# A helical minibinder against a Neisseria phage associated protein

A tryptophan on a β-strand is the most distinctive residue of this site on the target, a phage associated protein from Neisseria. Around it lie loops bearing prolines, glycines and acidic side chains.

Target sequence: METEYVYHDAVLLKAALAGRVFSLNVWLYPVYYPGGKEVRFEFEGCTDVSVFEHWLRQYAAVCVEDGDDECGLRVEGLAITGREGGLFTARFACDYLPVLRFNFSVLRETV

The starting binder, 85 residues long: GSPFEEFVEFIRKQKDLSEEDKELLIRFALWFIGNAANDPERKLYKDIYAVSKEELKRVHRAFKSVKDPRLLRKLMLKIKREAKQ

Predicted complex (target, then binder):
């Protein structure tokens, strides 16, 4: 089993919700990962997409500014735990944004 | 200017960093370019501007002292992306 990456001090680049798929693009902390490593997460089968409404509003207010291409906020952490019924819970914490907790069924990770 | 030149200017303006730390952060950026680059000429930066494990701990501490860390992160991302071209 491959070792998990360290997400503390990573950089949030982009977040989006499309249907029941929540996506995150992060850039891992270059001190820990020289040469740069971008990771894209796709959390598929999100069971209650209403939990993203407030978070995405705050994300848009903080990260979508004139002239900026990407967010740039510091990720505090990303944790995933198993639940009953083949579901998982994610907890995503990022500076200046509320803590986001959501349930999903499939994680797709692209490097 | 280039993203690297913008980064150097940003680091030079930091009032709370020592000159030694400023030079280390600039060397770190060059070393990082060497690690990120696809072209052979820039890949030589890995050896020319080598940064040790002990120096990386110092880079980490210096980054915690930078004012406007969001801009720091955006500049480093721009540097990475230019290096990948």
């Amino acid at each position: 089993m491959e070792t998990e990456y360290v997400y503390h001090d990573a950089v949030l680049l982009k977040a989006a919700l499309a249907g029941r798929v929540f996506s995150l693009n992060v850039w891992l902390y270059p001190v820990y990962y020289p040469g740069g490593k971008e990771v894209r997460f796709e959390f598929e089968g999100c069971t209650d997409v209403s939990v993203f409404e407030h978070w995405l509003r705050q994300y848009a207010a903080v990260c979508v500014e004139d002239g900026d291409d990407e967010c740039g906020l510091r990720v505090e952490g990303l944790a995933i735990t198993g639940r009953e019924g083949g579901l998982f819970t994610a907890r995503f914490a990022c500076d200046y944004l509320p803590v986001l907790r959501f349930n999903f069924s499939v994680l797709r990770e692209t490097v | 200017g280039s993203p690297f030149e913008e980064f150097v200017e940003f680091i030079r303006k930091q009032k709370d960093l020592s000159e030694e730390d400023k030079e280390l952060l600039i060397r770190f950026a060059l070393w990082f370019i060497g690690n990120a680059a696809n072209d052979p000429e820039r890949k030589l930066y890995k050896d020319i501007y080598a940064v040790s494990k002990e120096e990386l701990k110092r880079v980490h501490r210096a980054f915690k002292s930078v004012k406007d860390p969001r801009l720091l992160r955006k500049l480093m991302l721009k540097i990475k992306r230019e290096a990948k071209q």

The binder met the site with helices 2, 4 and 5. All structures and binding effects were computed, not measured. Each design added one substitution to the running best, initially the starting binder, and was compared with it.

## 1. F28Y

In the F28Y variant, predicted recognition of the target was poorer than in the running best. Phe28, on binder helix 2, had rested against target Pro30 and Val31. The variant could not be placed reliably, so its contacts were unknown, but a hydroxyl may be costly to bury against this nonpolar patch.

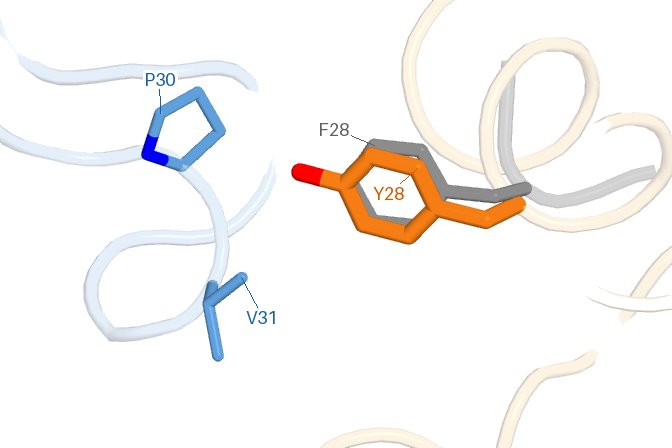
F28Y, with the old side chain in gray, the new one in orange, and target Pro30 and Val31 in blue. Dashes in these pictures mark polar contacts in a single prediction; the discussion ignores those that don't recur across predictions.

## 2. R81V

The binder was modified through R81V, and its predicted affinity fell. Arg81, on binder helix 5, had formed salt bridges with target Glu38 and Glu70. No dependable model of the new complex emerged, although a short, uncharged valine could hardly have replaced those pairings.

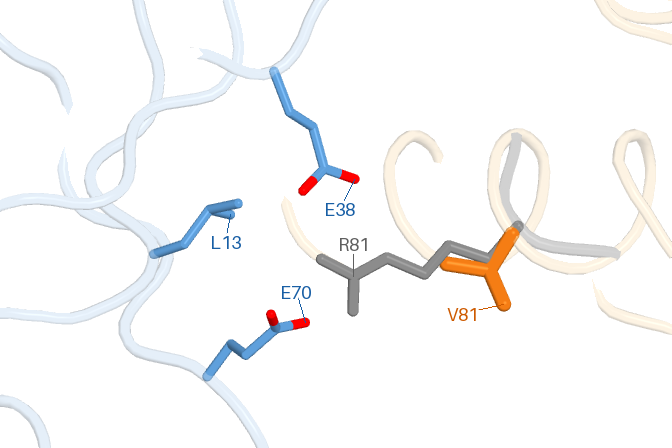
R81V laid onto the earlier design's pose, with target Leu13, Glu38 and Glu70.

## 3. H60Y

H60Y weakened the computed affinity for the target. His60, on binder helix 4, had lain against target Tyr29 and hydrogen-bonded to it. The variant's position on the target was uncertain; the larger ring may have been difficult to accommodate.

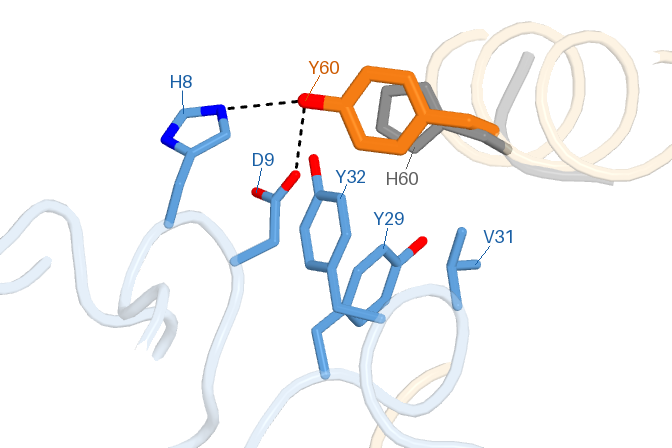
H60Y with target Asp9, Tyr29, Val31 and Tyr32.

## 4. L56Y

For L56Y, the finding was that predicted binding deteriorated. Leu56, on binder helix 4, had only grazed target Val31. That marginal contact did not explain the loss, and the variant gave no trustworthy arrangement to inspect.

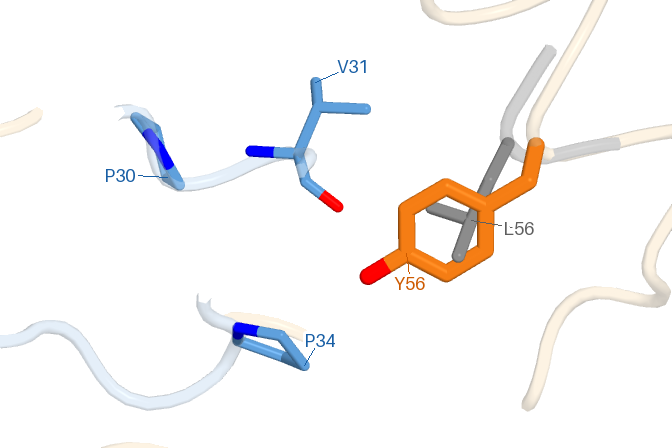
L56Y superimposed on the earlier design's pose, with target Pro30, Val31 and Pro34.

## 5. F28V

According to the prediction, F28V made the binder worse at holding the target. The bound geometry was unresolved, but valine was probably too short to cover target Pro30 and Val31 as phenylalanine had. Together with F28Y, this suggested a preference for a large, wholly nonpolar side chain.

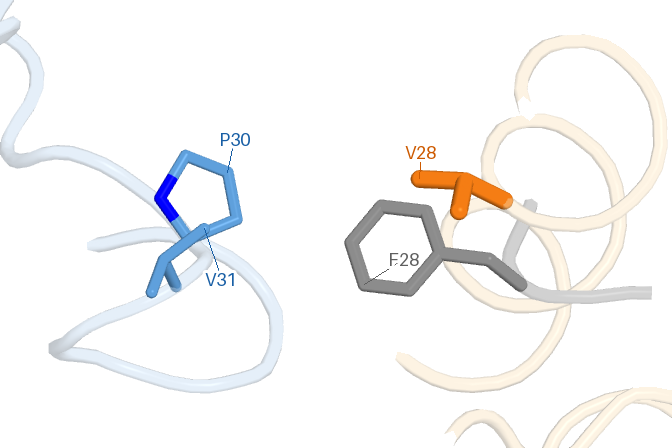
F28V beside target Pro30 and Val31.

## 6. L77K

In the L77K variant, modelled recognition was poorer than in the running best, still the starting binder. Leu77, on binder helix 5, had nestled against target Leu13, Trp27 and Glu70. The variant had no well-defined placement. Despite the nearby glutamate, setting a charge against leucine and tryptophan probably carried a desolvation cost.

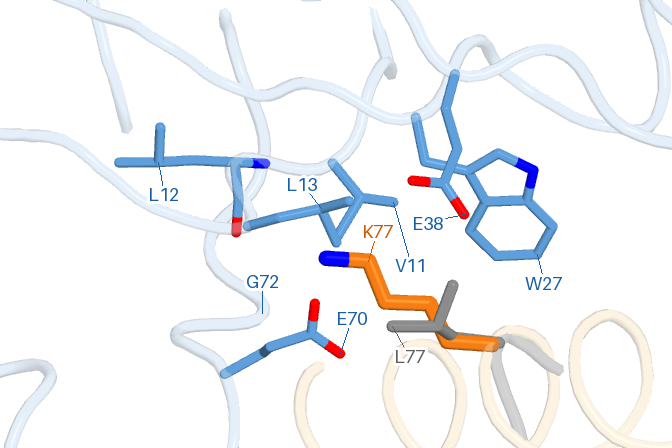
L77K laid onto the earlier design's pose, with target residues including Leu13, Trp27, Glu38 and Glu70.

## 7. H60D

When the binder was modified through H60D, its predicted affinity rose. Binder Asp60 preserved both the hydrogen bond and the packing with target Tyr29. It also brought a negative charge close to target Asp9, ordinarily a liability, but binder Lys64 gained a salt bridge to that same aspartate and may have offset the repulsion. H60D was carried forward.

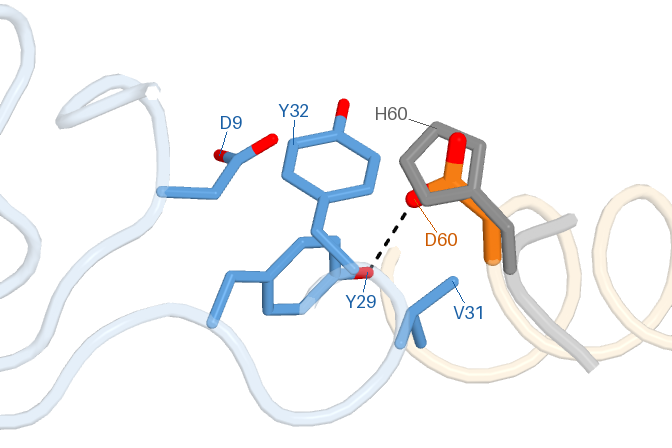
H60D with target Asp9, Tyr29, Val31 and Tyr32.

## 8. L44K

L44K left the computed affinity essentially as it was. Neither leucine nor lysine at this position on binder helix 3 made persistent contact with the target, which probably explained the indifference to charge. The running best kept its leucine.

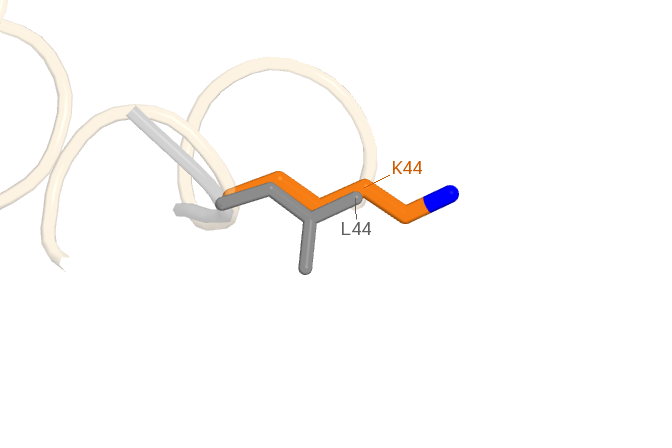
L44K, with no target residue near enough to be drawn.

## 9. W31R

The result for W31R was that modelled binding deteriorated. Trp31, on binder helix 2, had lain against target Pro34, whereas arginine found no lasting partner. Its binder neighbours also lost contacts: Phe32 with target Gly36, Asn35 with target Pro34, and Ala36 with target Gly35. Aromatic faces pair well with proline rings, and this pairing may have steadied the helix against the loop. The tryptophan stayed.

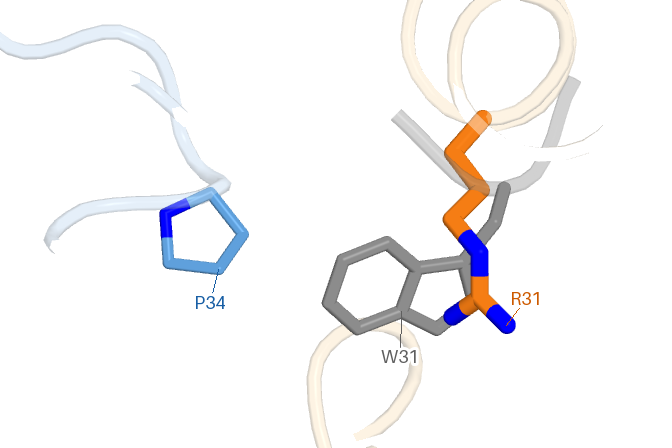
W31R beside target Pro34.

## 10. F32M

According to the prediction, F32M made the binder far better at holding the target. Phe32, on binder helix 2, had touched target Trp27, Pro30, Pro34, Gly35 and Gly36. Methionine retained only Trp27, while binder Met76 gained contact with target Pro30.

The contacts alone did not account for so large a gain. Possibly the rigid ring had crowded the loop, and a flexible, slimmer side chain let the surfaces settle together. The running best became H60D/F32M.

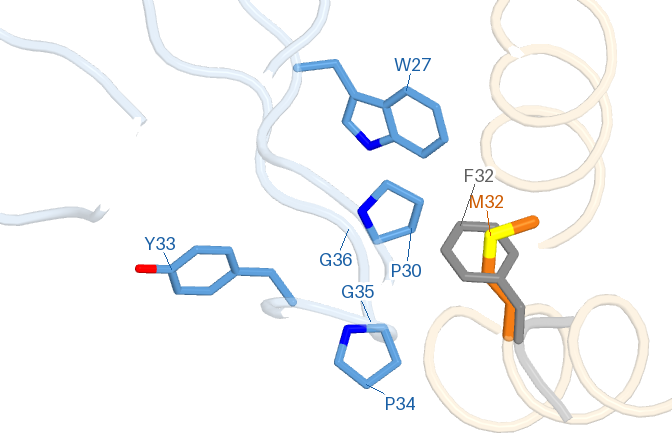
F32M with target Trp27, Pro30 and the stretch from Tyr33 to Gly36.

## 11. F63M

In the F63M variant, predicted recognition was about equal to that of the running best. Phe63, on binder helix 4, had leaned on target Val31, and methionine leaned on target Tyr29 instead. One nonpolar contact apparently compensated for the other, and the substitution was not kept.

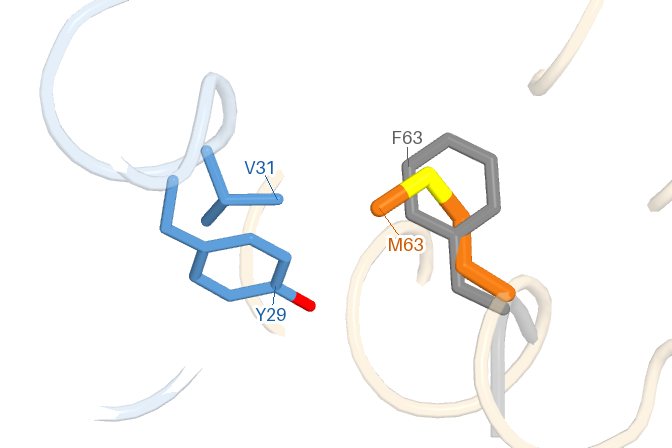
F63M with target Tyr29 and Val31.

## 12. K64H

The binder was altered through K64H, and its computed affinity held steady. In the model of the running best, Lys64 on binder helix 4 now only brushed target Asp9, and histidine made similarly faint contact with target Asp9 and Tyr29. The earlier salt bridge therefore seemed dispensable at this stage. Lysine remained.

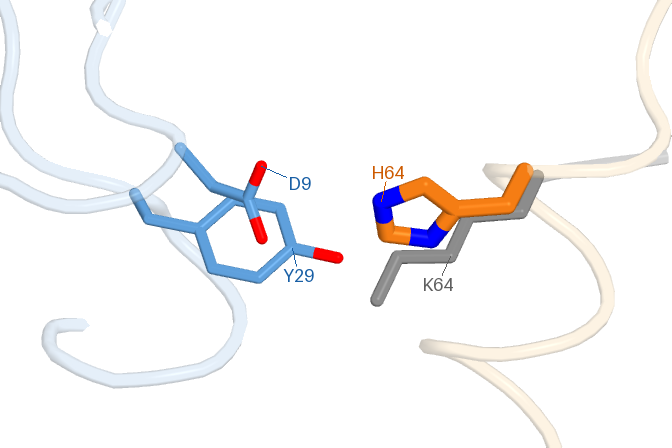
K64H with target Asp9 and Tyr29.

## 13. R70H

R70H greatly weakened the predicted affinity. Arg70, on binder helix 5, had hydrogen-bonded to the backbone of target Val62 and Cys71, formed a salt bridge with target Asp66, and rested on target Gly72. Histidine engaged only Gly72, through packing and a backbone hydrogen bond. It presumably lacked the reach, charge and spread of donors with which arginine linked a target helix and loop. Arginine was retained.

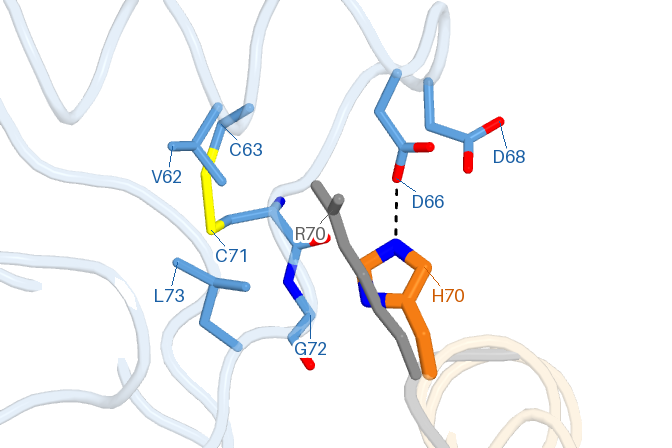
R70H with target residues including Val62, Asp66, Cys71 and Gly72.

## 14. K80W

For K80W, the finding was that predicted binding improved. Lys80, on binder helix 5, had lain along target Trp27, Gly36 and Glu38, forming a salt bridge with the last. Tryptophan kept the packing against Trp27 and Gly36 and added a hydrogen bond to the backbone of target Gly35.

Elsewhere, binder Met32 replaced binder Met76 against target Pro30. Binder Arg70 gained packing with target Cys71 and Tyr96 but lost its bond to target Val62, and binder Arg81 lost its salt bridge to target Glu38. Glycines leave backbone accessible, and a broad indole able to cover it and bond to it may have outweighed the lost ion pairs. The running best became H60D/F32M/K80W.

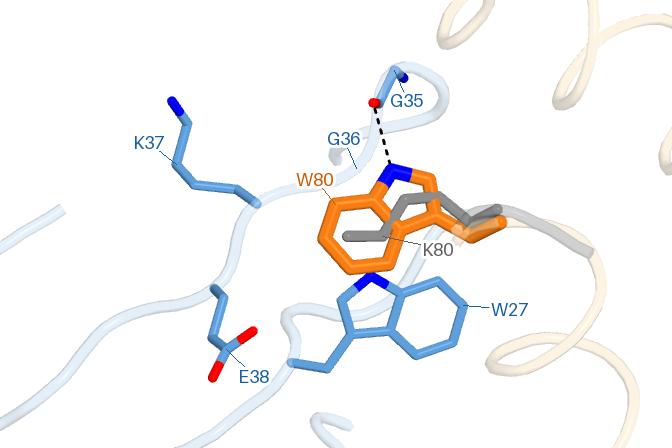
K80W with target Trp27 and the stretch from Gly35 to Glu38.

## 15. M32V

According to the prediction, M32V made the binder worse at holding the target. Binder Met32 had fitted against target Trp27 and Pro30, whereas valine missed the tryptophan and merely skimmed target Pro30 and Pro34. Among other shifts, binder Phe63 left target Val31 and binder Arg73 lost its bond to target Gly72, although binder Arg81 regained target Glu38. The position seemed to need reach as well as flexibility, and methionine stayed.

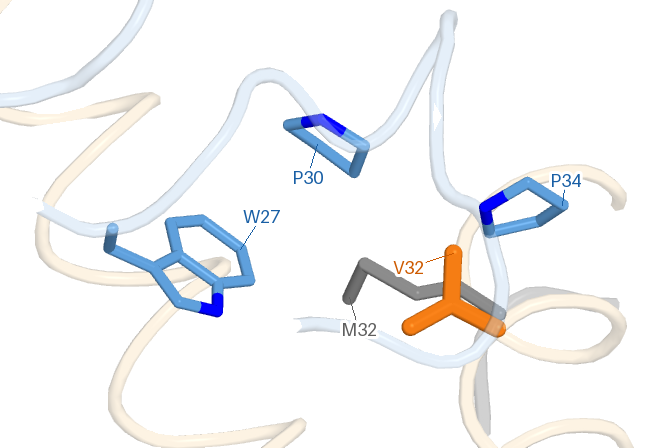
M32V with target Trp27, Pro30 and Pro34.

## 16. R73H

In the R73H variant, computed recognition roughly matched that of the running best. Like Arg73 on binder helix 5, histidine touched target Val11 and Arg74 and hydrogen-bonded to the backbone of target Gly72. Neighbouring contacts shifted with no evident net effect. Unlike binder position 70, this one apparently did not depend on a guanidinium group. The substitution was not adopted.

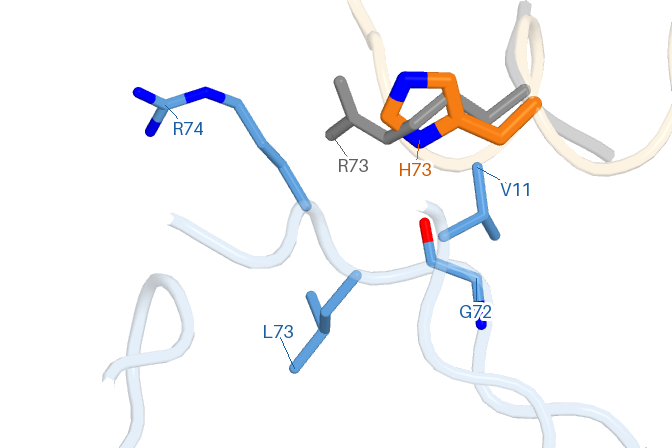
R73H with target Val11, Gly72, Leu73 and Arg74.

## 17. D60H

The binder was modified through the reversion D60H, and its predicted affinity held steady. Histidine maintained the hydrogen bond and packing with target Tyr29 and removed the like charge near target Asp9. Aspartate's earlier advantage was thus no longer evident alongside F32M/K80W, for reasons the contacts did not reveal. The binder kept Asp60.

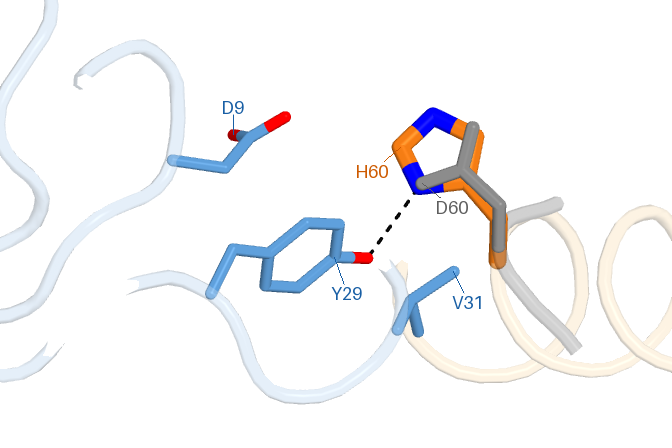
D60H with target Asp9, Tyr29 and Val31.

## 18. R27K

R27K left the modelled affinity about where it was. Position 27 on binder helix 2 stayed positively charged and had no stable target contact with either side chain. Binder Arg70 lost its packing with target Cys71 and Tyr96, suggesting that those particular contacts mattered little. The running best was unchanged.

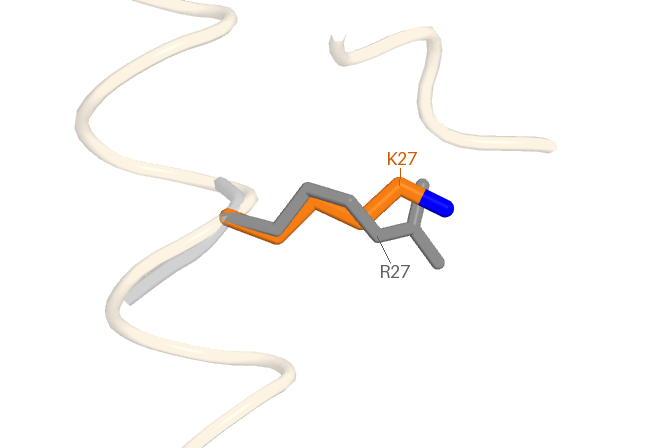
R27K, with no target residue close enough to appear.

## 19. F28Y

The result for F28Y, now made alongside H60D/F32M/K80W, was that predicted binding again deteriorated. This time the contacts could be examined: binder Tyr28 still lay against target Pro30 and Val31 and also hydrogen-bonded to their backbone, while binder Arg70 and Lys74 changed some partners. The new bonds may not have repaid the cost of stripping water from the hydroxyl. Phenylalanine was retained.

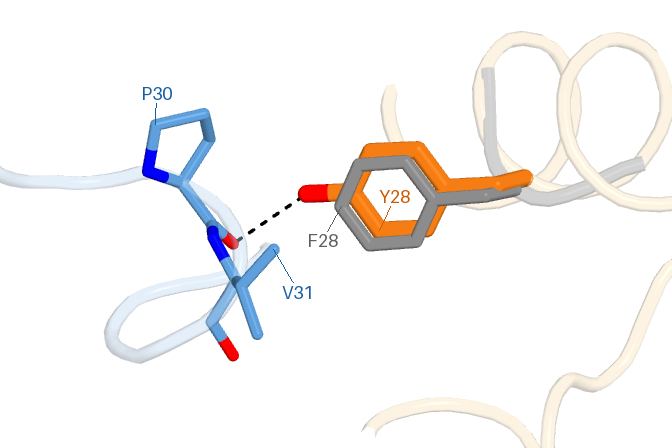
F28Y with target Pro30 and Val31.

## The final design and what the target favors

The best design overall was H60D/F32M/K80W. It was predicted to bind far better than the starting binder, and its interface was modelled with confidence.

Final sequence: GSPFEEFVEFIRKQKDLSEEDKELLIRFALWMIGNAANDPERKLYKDIYAVSKEELKRVDRAFKSVKDPRLLRKLMLKIWREAKQ

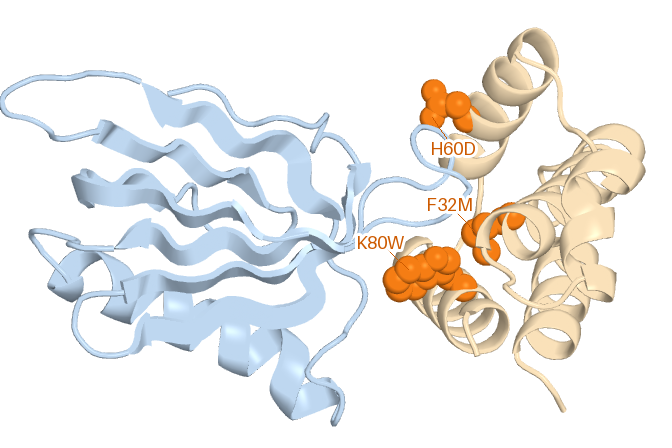
The whole final complex, with the target in pale blue, the binder in pale orange, and the H60D/F32M/K80W side chains as orange spheres.

The predictions favored a nonpolar enclosure for target Trp27, supplied by binder Met32, Met76, Leu77 and Trp80. Position 32 did best with a long, flexible side chain, position 77 with leucine rather than lysine, and position 80 with an indole that also reached the loop backbone. Beside these, binder Phe28 and Trp31 gave the target's Pro30 and Pro34 aromatic faces to rest against.

Toward the target's acidic residues, the predictions favored arginine at binder position 81 and especially at 70, where it also bonded to backbone. Binder position 60 suited a compact hydrogen-bonding partner for target Tyr29, either aspartate or histidine in the final setting. Binder positions 63, 64 and 73 tolerated the alternatives tried, as did 27 and 44 outside the interface.

The changes to avoid in the binder, according to the predictions, were valine at 28, 32 or 81, tyrosine at 28, 56 or 60, a positive charge at 31 or 77, and above all histidine at 70.